# Nanobody mutations against a salmonid rapsyn domain

The binder covers a helical surface on the target, a rapsyn myristoylation/linker region N-terminal domain-containing protein from Salmonidae. The patch mixes aromatic and aliphatic side chains with glycines and charged residues. Every structure here is modelled, and every effect on binding is judged from a computed interface rather than measured.

Target sequence: MGQDQTKQQVEKGLKLYQANQTDKALHVWTKVLEKTSDPGGKFRVLGCLITAHSEMGKYKEMLKVKQRERESPCQIH

Starting nanobody: EVQLVESGGGLVQAGGFLRLSCELRGSTLSNYAMAWFRQAPGKEREFVAGMLRFTLYNEFVKGRFTISRDNAKSTVYLQMSSLKPEDTAIYFCARIRIPIDSGFDELFDYWGRGTQVTVSS

This is the structural model for those sequences.
Amino acid sequence: MGQDQTKQQVEKGLKLYQANQTDKALHVWTKVLEKTSDPGGKFRVLGCLITAHSEMGKYKEMLKVKQRERESPCQIH
Amino acid sequence: EVQLVESGGGLVQAGGFLRLSCELRGSTLSNYAMAWFRQAPGKEREFVAGMLRFTLYNEFVKGRFTISRDNAKSTVYLQMSSLKPEDTAIYFCARIRIPIDSGFDELFDYWGRGTQVTVSS
Repeated sequence: MGQDQTKQQVEKGLKLYQANQTDKALHVWTKVLEKTSDPGGKFRVLGCLITAHSEMGKYKEMLKVKQRERESPCQIH
Repeated sequence: EVQLVESGGGLVQAGGFLRLSCELRGSTLSNYAMAWFRQAPGKEREFVAGMLRFTLYNEFVKGRFTISRDNAKSTVYLQMSSLKPEDTAIYFCARIRIPIDSGFDELFDYWGRGTQVTVSS
């Protein structure tokens, strides 16, 4: 996968991610990572993948905290 | 406005050392992908090194160049050693569009004006 096609596919993933189609975005970016011969594109897509996974982890951890607060006794003001 | 200002380029003999600096103005470095690219006359711009939570190098500079950052100074560095005439180019600092913690708030790359590195044999 050349430099121009790599840019096009990275941008496709970004648009999907902006549209909350996260699974589709990750799939596009994973294919870029596997096929690209462009080191700059590789850096960009690795950044996208790592950042997206970090955001998913933060969201899941926030949900766990909110559930624990509902289930645990706490002071009421 | 976001601005990238490169410095530290110059003329050096083969085998020599240079340290390039890139100051990011109008933003913090934290959570942004920063990269160095280079362009020799008549050639396409090529990736040299990049940094966010990981470091990536182009294979032809690996082991000779080190990218680093100082978040307090909003500055990214490229330490170059064992320089070769084929490293002669204009070196550009860039902030690369990627998703960040709060979603996509940066959709375009920002580029500096570049700094010339010339390696004589």

Numbering runs sequentially along each chain and follows no antibody scheme. At the start, the binder's Ala33 and Ala35 (CDR1), Phe47 (framework), and Phe54 and Leu56 (CDR2) gather around the target's Phe43, while CDR3 stretches from the target's Arg44 toward Tyr17 and Gln18. All mutations are in the binder, and each round starts from the running best.

## Round 1: isoleucine 96 to proline, proline 99 to glycine

Both mutations fall in CDR3. Ile96 rests against the target's Arg44, while Pro99 sits among the target's Leu14, Tyr17, Trp29, Cys48 and Thr51, with a backbone hydrogen bond to Thr51.

The sequence containing both mutations is predicted to bind more loosely, and it finds no reliable placement. Losing the ring at 99 could empty a hydrophobic niche, and proline at 96 could distort the loop, but the effects cannot be separated.

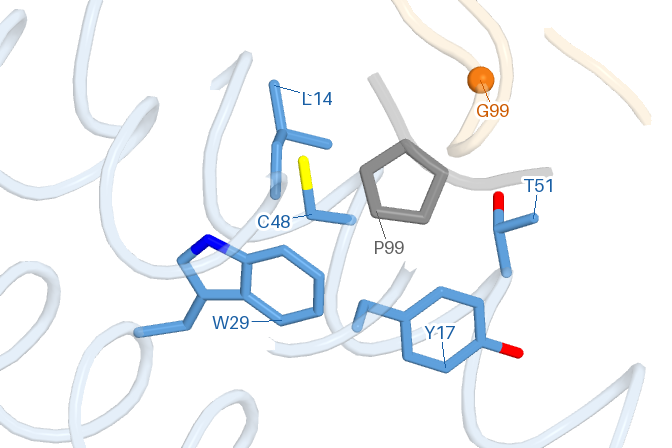
Proline 99 to glycine beside the target's Leu14, Tyr17, Trp29, Cys48 and Thr51, with the old side chain in gray, the new one in orange and target residues in blue. Throughout, dashed lines are the polar contacts of just the one model drawn; the text follows the consensus of the predictions, so the two can differ.

## Round 2: serine 102 to leucine

Ser102, in CDR3, only grazes the target's Glu55.

Predicted affinity after the mutation stands about level with that of the running best, so serine stays. The binder shifts and leucine meets the target's Tyr17, a contact that brings no evident net gain.

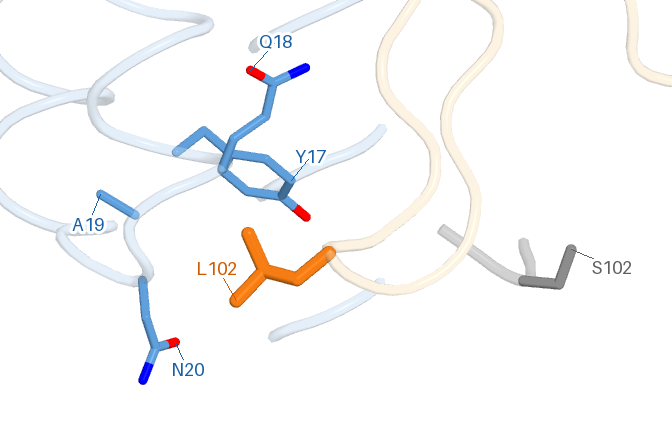
Serine 102 to leucine near the target's Tyr17 and Gln18, with the old binder laid onto the new pose.

## Round 3: alanine 33 to glutamate, aspartate 101 to glutamate

Ala33 in CDR1 lies against the target's Phe43. Asp101 in CDR3 is near the target's Glu55, which is also negative.

Against the running best, this variant loses on predicted affinity, and its position on the target is uncertain. A charge crowded against Phe43 is a plausible cause, though the longer acid near Glu55 may contribute.

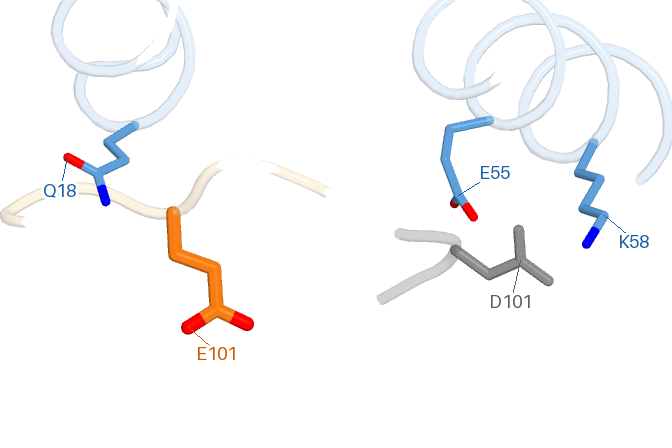
Aspartate 101 to glutamate near the target's Gln18, Glu55 and Lys58, with the variant laid onto the earlier pose.

## Round 4: glycine 50 to phenylalanine

Gly50, in CDR2, makes marginal contact with the target's Phe43.

The sequence containing phenylalanine is computed to bind more loosely, with no dependable pose. Aromatic rings often pair well, but the absence of a side chain here probably leaves room that the target's ring needs.

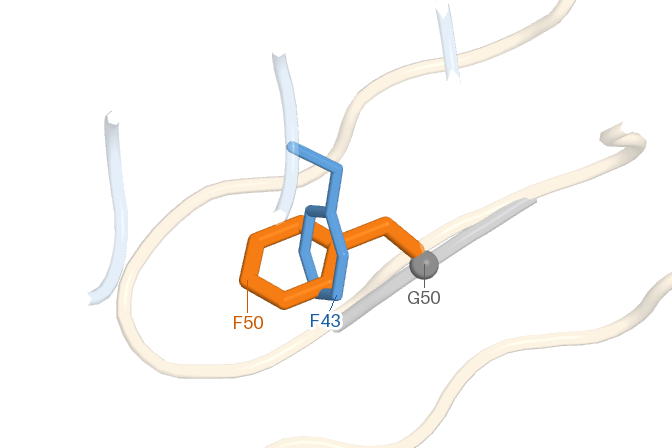
Glycine 50 to phenylalanine beside the target's Phe43, with the variant laid onto the earlier pose.

## Round 5: methionine 51 to tryptophan, aspartate 109 to serine

Met51 in CDR2 just brushes the target's Phe43, and Asp109 in CDR3 forms a salt bridge with the target's Arg44.

Modelled affinity after these mutations falls below that of the running best, and no trustworthy complex emerges. Serine cannot supply the charge for the bridge, and tryptophan may be too bulky. Either could be responsible.

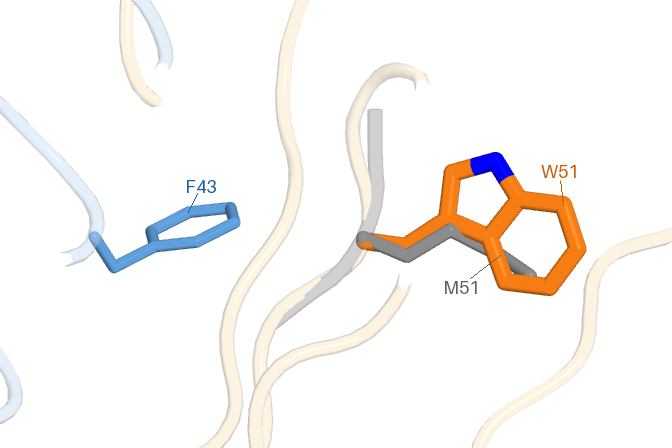
Methionine 51 to tryptophan near the target's Phe43, with the variant laid onto the earlier pose.

## Round 6: arginine 53 to lysine, phenylalanine 104 to glutamate

Arg53 in CDR2 hydrogen-bonds to the target's Ser54 and sits near the positive charge of its Lys58. Phe104 in CDR3 leans on the target's Gln18.

This variant roughly ties the running best on predicted affinity and is not kept. Neither new residue holds a steady contact. The binder moves, its Ile98 leaving the target's Cys48 and its Ile100 meeting the target's Thr51 and Ala52, so gains may offset losses.

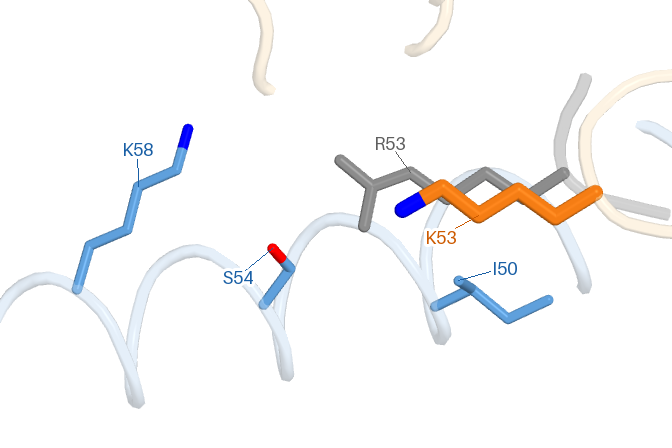
Arginine 53 to lysine near the target's Ile50, Ser54 and Lys58.

## Round 7: tyrosine 32 to arginine, arginine 97 to valine

Tyr32 in CDR1 has no lasting contact with the target. Arg97 in CDR3 forms a salt bridge with the target's Glu11 and lies against its Leu14.

The sequence containing both mutations is predicted to bind more tightly and becomes the running best. Arg32 also makes no steady contact. In a shifted pose, the backbone of Val97 hydrogen-bonds to the target's Arg44, and the binder's Ile100 settles on the target's Thr51. The Glu11 bridge appears dispensable, and the loop may seat better, but neither mutation can be credited alone.

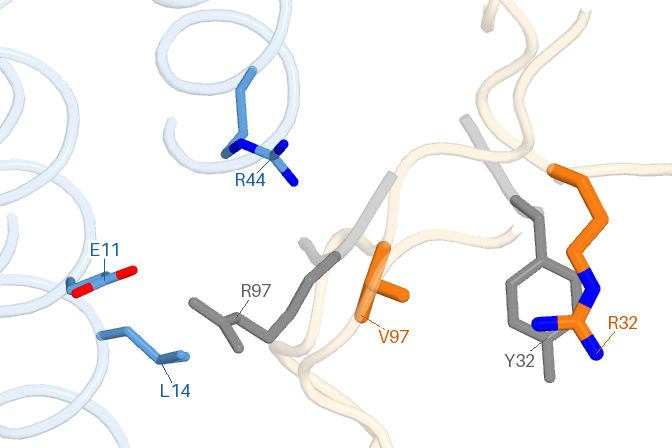
Arginine 97 to valine and tyrosine 32 to arginine, shown with the target's Glu11, Leu14 and Arg44.

## Round 8: isoleucine 100 to phenylalanine

In the running best, Ile100 of CDR3 contacts the target's Tyr17, Trp29, Thr51 and Glu55.

Computed affinity after the mutation stands above that of the running best, and phenylalanine is carried forward. The ring only skims the target's Thr51 and Glu55, so its contacts do not explain the gain.

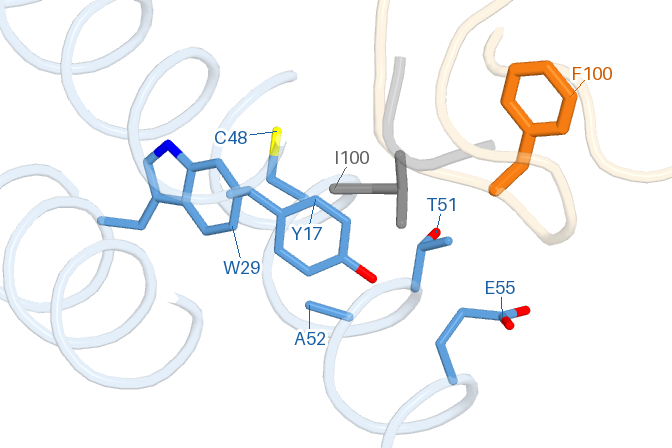
Isoleucine 100 to phenylalanine near the target's Tyr17, Trp29, Thr51 and Glu55.

## Round 9: isoleucine 98 to valine

Ile98, in CDR3, lies over the target's Gly47 and Cys48.

Against the running best, the valine variant wins on predicted affinity and takes its place. Val98 keeps those contacts and adds the target's Thr51, which the binder's Pro99 now also meets, while Val97 loses its hydrogen bond to the target's Arg44. A shorter branched side chain probably lets the loop lie closer to the helix.

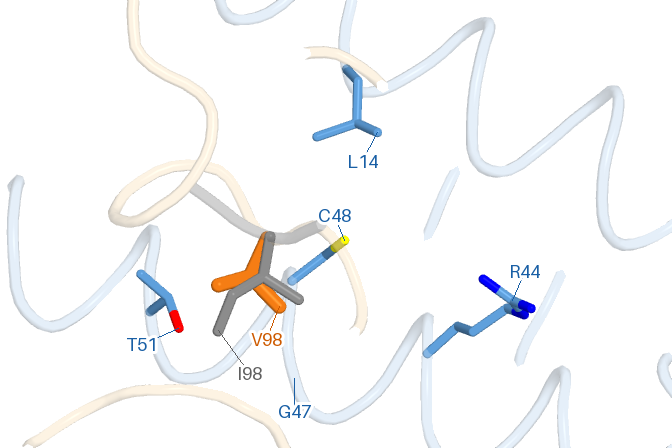
Isoleucine 98 to valine against the target's Gly47, Cys48 and Thr51.

## Round 10: phenylalanine 100 to isoleucine, aspartate 109 to asparagine

Phe100 lightly touches the target's Thr51 and Glu55, and Asp109 holds the salt bridge to the target's Arg44.

The sequence containing this pair is expected to bind more loosely and is dropped. Ile100 rests on the target's Thr51, but the binder's Pro99 loses that contact, and Asn109 hardly reaches Arg44. Losing the charge is a likely cost, although this round also undoes the round 8 mutation.

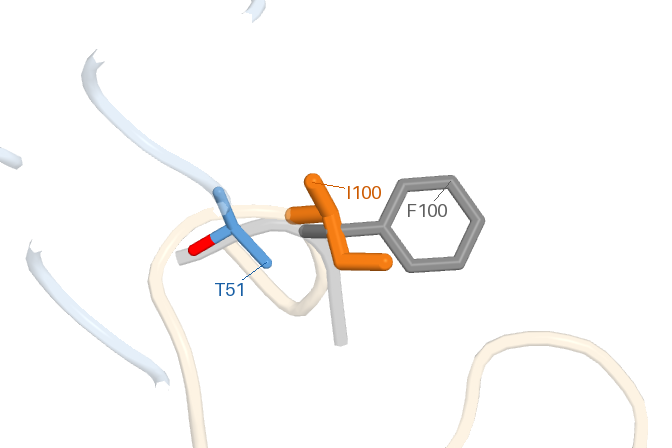
Phenylalanine 100 to isoleucine beside the target's Thr51, with the old binder laid onto the new pose.

## Round 11: aspartate 109 to glutamate

Asp109, toward the end of CDR3, pairs with the target's Arg44.

Predicted affinity with glutamate is about level with that of the running best, and aspartate stays. The salt bridge survives, suggesting that charge matters more than length here.

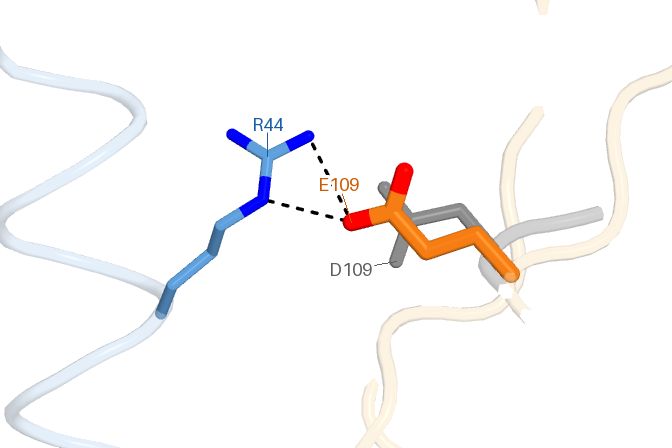
Aspartate 109 to glutamate beside the target's Arg44.

## Round 12: arginine 53 to serine, valine 98 to threonine

Arg53 now hydrogen-bonds to the backbone of the target's Ile50. Val98 covers the target's Gly47, Cys48 and Thr51.

This variant beats the running best on modelled affinity, and both mutations are kept. Ser53 only brushes Ile50, Thr98 retains Gly47 and Thr51, and the binder's Ser102 comes to rest on the target's Tyr17. Threonine preserves valine's compact shape, and serine removes a positive charge near the target's Lys58. Either might help, but neither is tested alone.

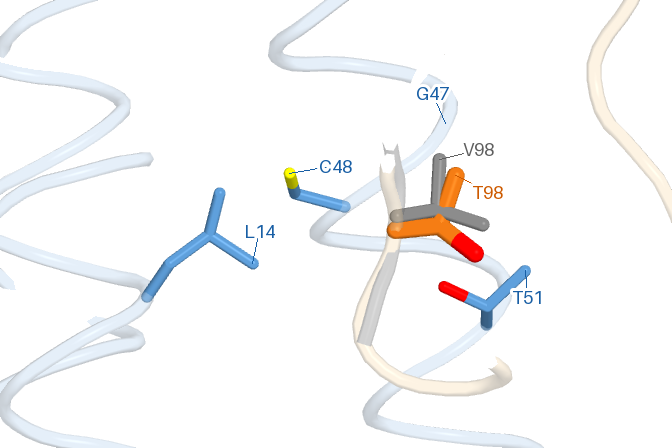
Valine 98 to threonine near the target's Leu14, Gly47, Cys48 and Thr51.

## Round 13: isoleucine 96 to glycine, threonine 98 to isoleucine

Ile96 now contacts the target's Phe43 and Arg44, while Thr98 sits on the target's Gly47 and Thr51.

The sequence containing these mutations is predicted to bind much more loosely. Gly96 scarcely meets Arg44, and Ile98 has no steady contact. As the binder shifts, Val97 leaves the target's Leu14 and Pro99 leaves its Tyr17 and Trp29, with the binder's Phe100 and Phe104 taking up part of that surface. Isoleucine at 98 is tolerated in earlier designs, so lost support at 96 is the stronger suspect, though it is not isolated.

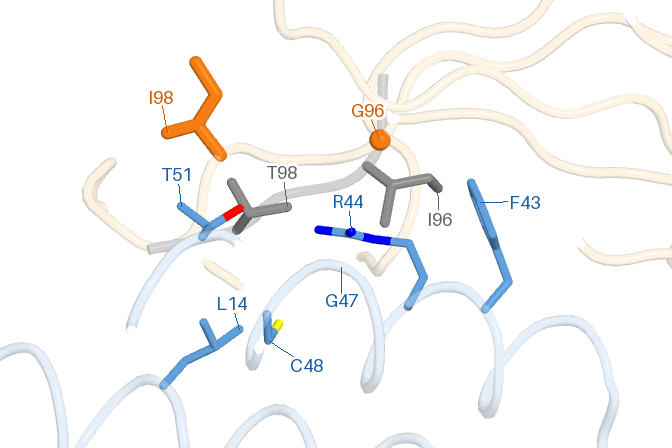
Threonine 98 to isoleucine and isoleucine 96 to glycine, shown with the target's Phe43, Arg44, Gly47 and Thr51.

## Round 14: glycine 50 to threonine

Gly50 in CDR2 remains in faint contact with the target's Phe43.

Computed affinity after the mutation stands far below that of the running best, and the binder has no convincing placement. As with phenylalanine, the likely problem is a lack of room, or a backbone shape that requires glycine.

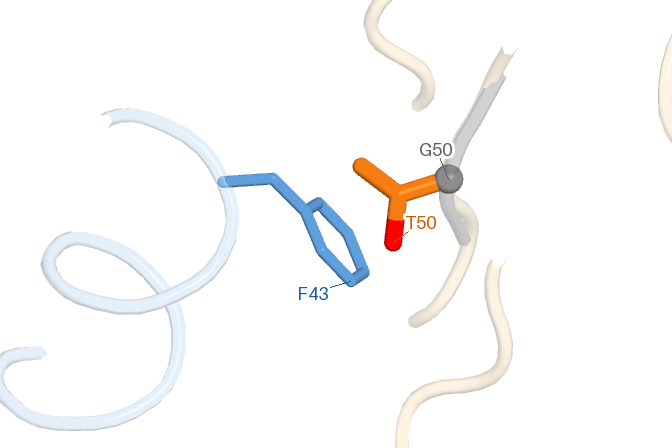
Glycine 50 to threonine beside the target's Phe43, with the variant laid onto the earlier pose.

## Round 15: phenylalanine 100 to isoleucine

Phe100, which still skims the target's Thr51 and Glu55, changes alone this time.

Against the running best, the isoleucine variant about ties on predicted affinity, so phenylalanine stays. Ile100 makes the same light contacts. The advantage in round 8 seems to depend on the surrounding sequence. The tie also points toward Asn109 as the cost in round 10, although the backgrounds differ.

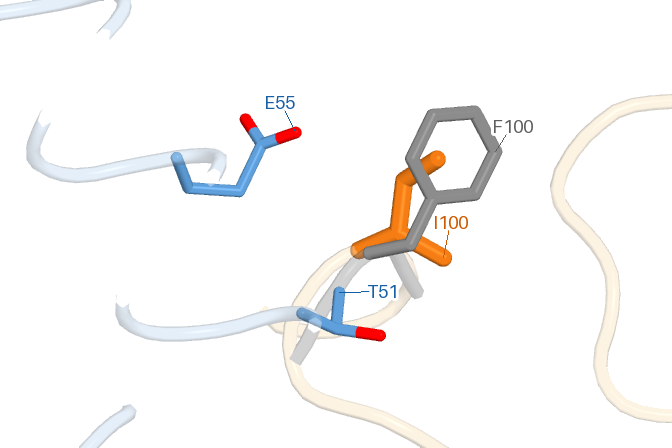
Phenylalanine 100 to isoleucine near the target's Thr51 and Glu55.

## Round 16: isoleucine 96 to leucine

Ile96 of CDR3 lies across the target's Phe43 and Arg44.

The sequence containing leucine is predicted to bind about as tightly and is not adopted. Leu96 keeps both contacts, though the binder's Thr98 loses the target's Gly47. Hydrophobic bulk seems to matter more at 96 than exact branching.

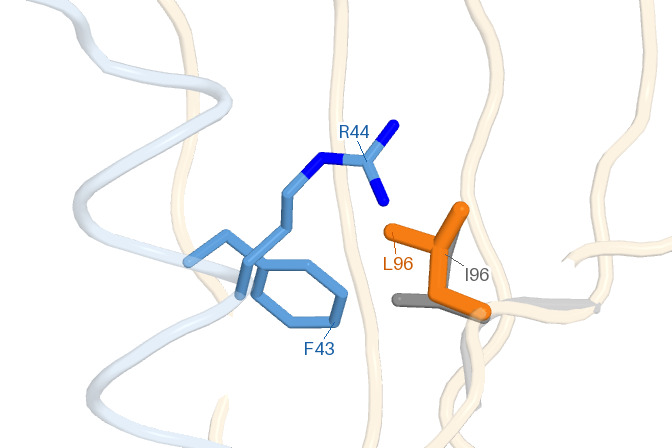
Isoleucine 96 to leucine against the target's Phe43 and Arg44.

## The resulting design

The overall best comes from round 12. It carries tyrosine 32 to arginine, arginine 53 to serine, arginine 97 to valine, isoleucine 98 to threonine and isoleucine 100 to phenylalanine. It is predicted to bind far more tightly than the start, with a confidently modelled interface.

Final sequence: EVQLVESGGGLVQAGGFLRLSCELRGSTLSNRAMAWFRQAPGKEREFVAGMLSFTLYNEFVKGRFTISRDNAKSTVYLQMSSLKPEDTAIYFCARIVTPFDSGFDELFDYWGRGTQVTVSS

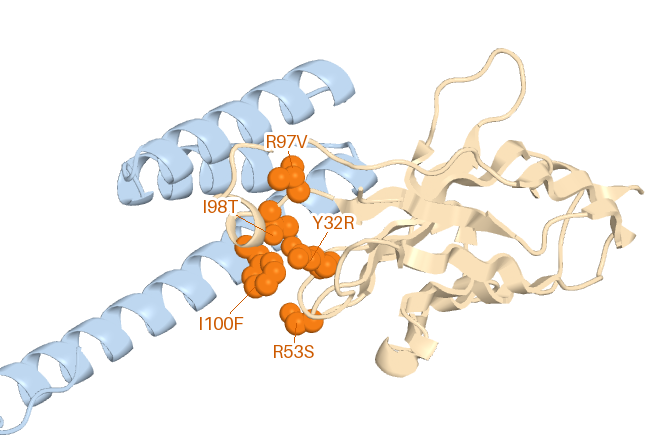
The whole final complex, with the target in pale blue, the binder in pale orange and side chains that differ from the start as orange spheres.

## What this target wants

The predictions favor a nonpolar cradle for the target's Phe43, formed by the binder's Ala33, Ala35, Phe47, Phe54, Leu56 and Ile96. Position 50 does best as glycine, and position 96 accepts isoleucine or leucine.

Along CDR3, they favor valine at 97 against the target's Leu14, and a compact valine or threonine at 98 over the target's Gly47 and Thr51. The binder's Pro99 fills the niche lined by the target's Leu14, Tyr17, Trp29, Cys48, Thr51 and Ala52. Position 109 suits either acid, paired with the target's Arg44. Position 100 is more forgiving in the final design, and the starting polar contacts of the binder's Arg53 and Arg97 appear unnecessary.

The clearest thing to avoid is a side chain at 50. On the weaker evidence of paired mutations, the predictions also disfavor glycine or proline at 96, glycine at 99, a neutral residue at 109, and added charge or bulk beside the target's Phe43.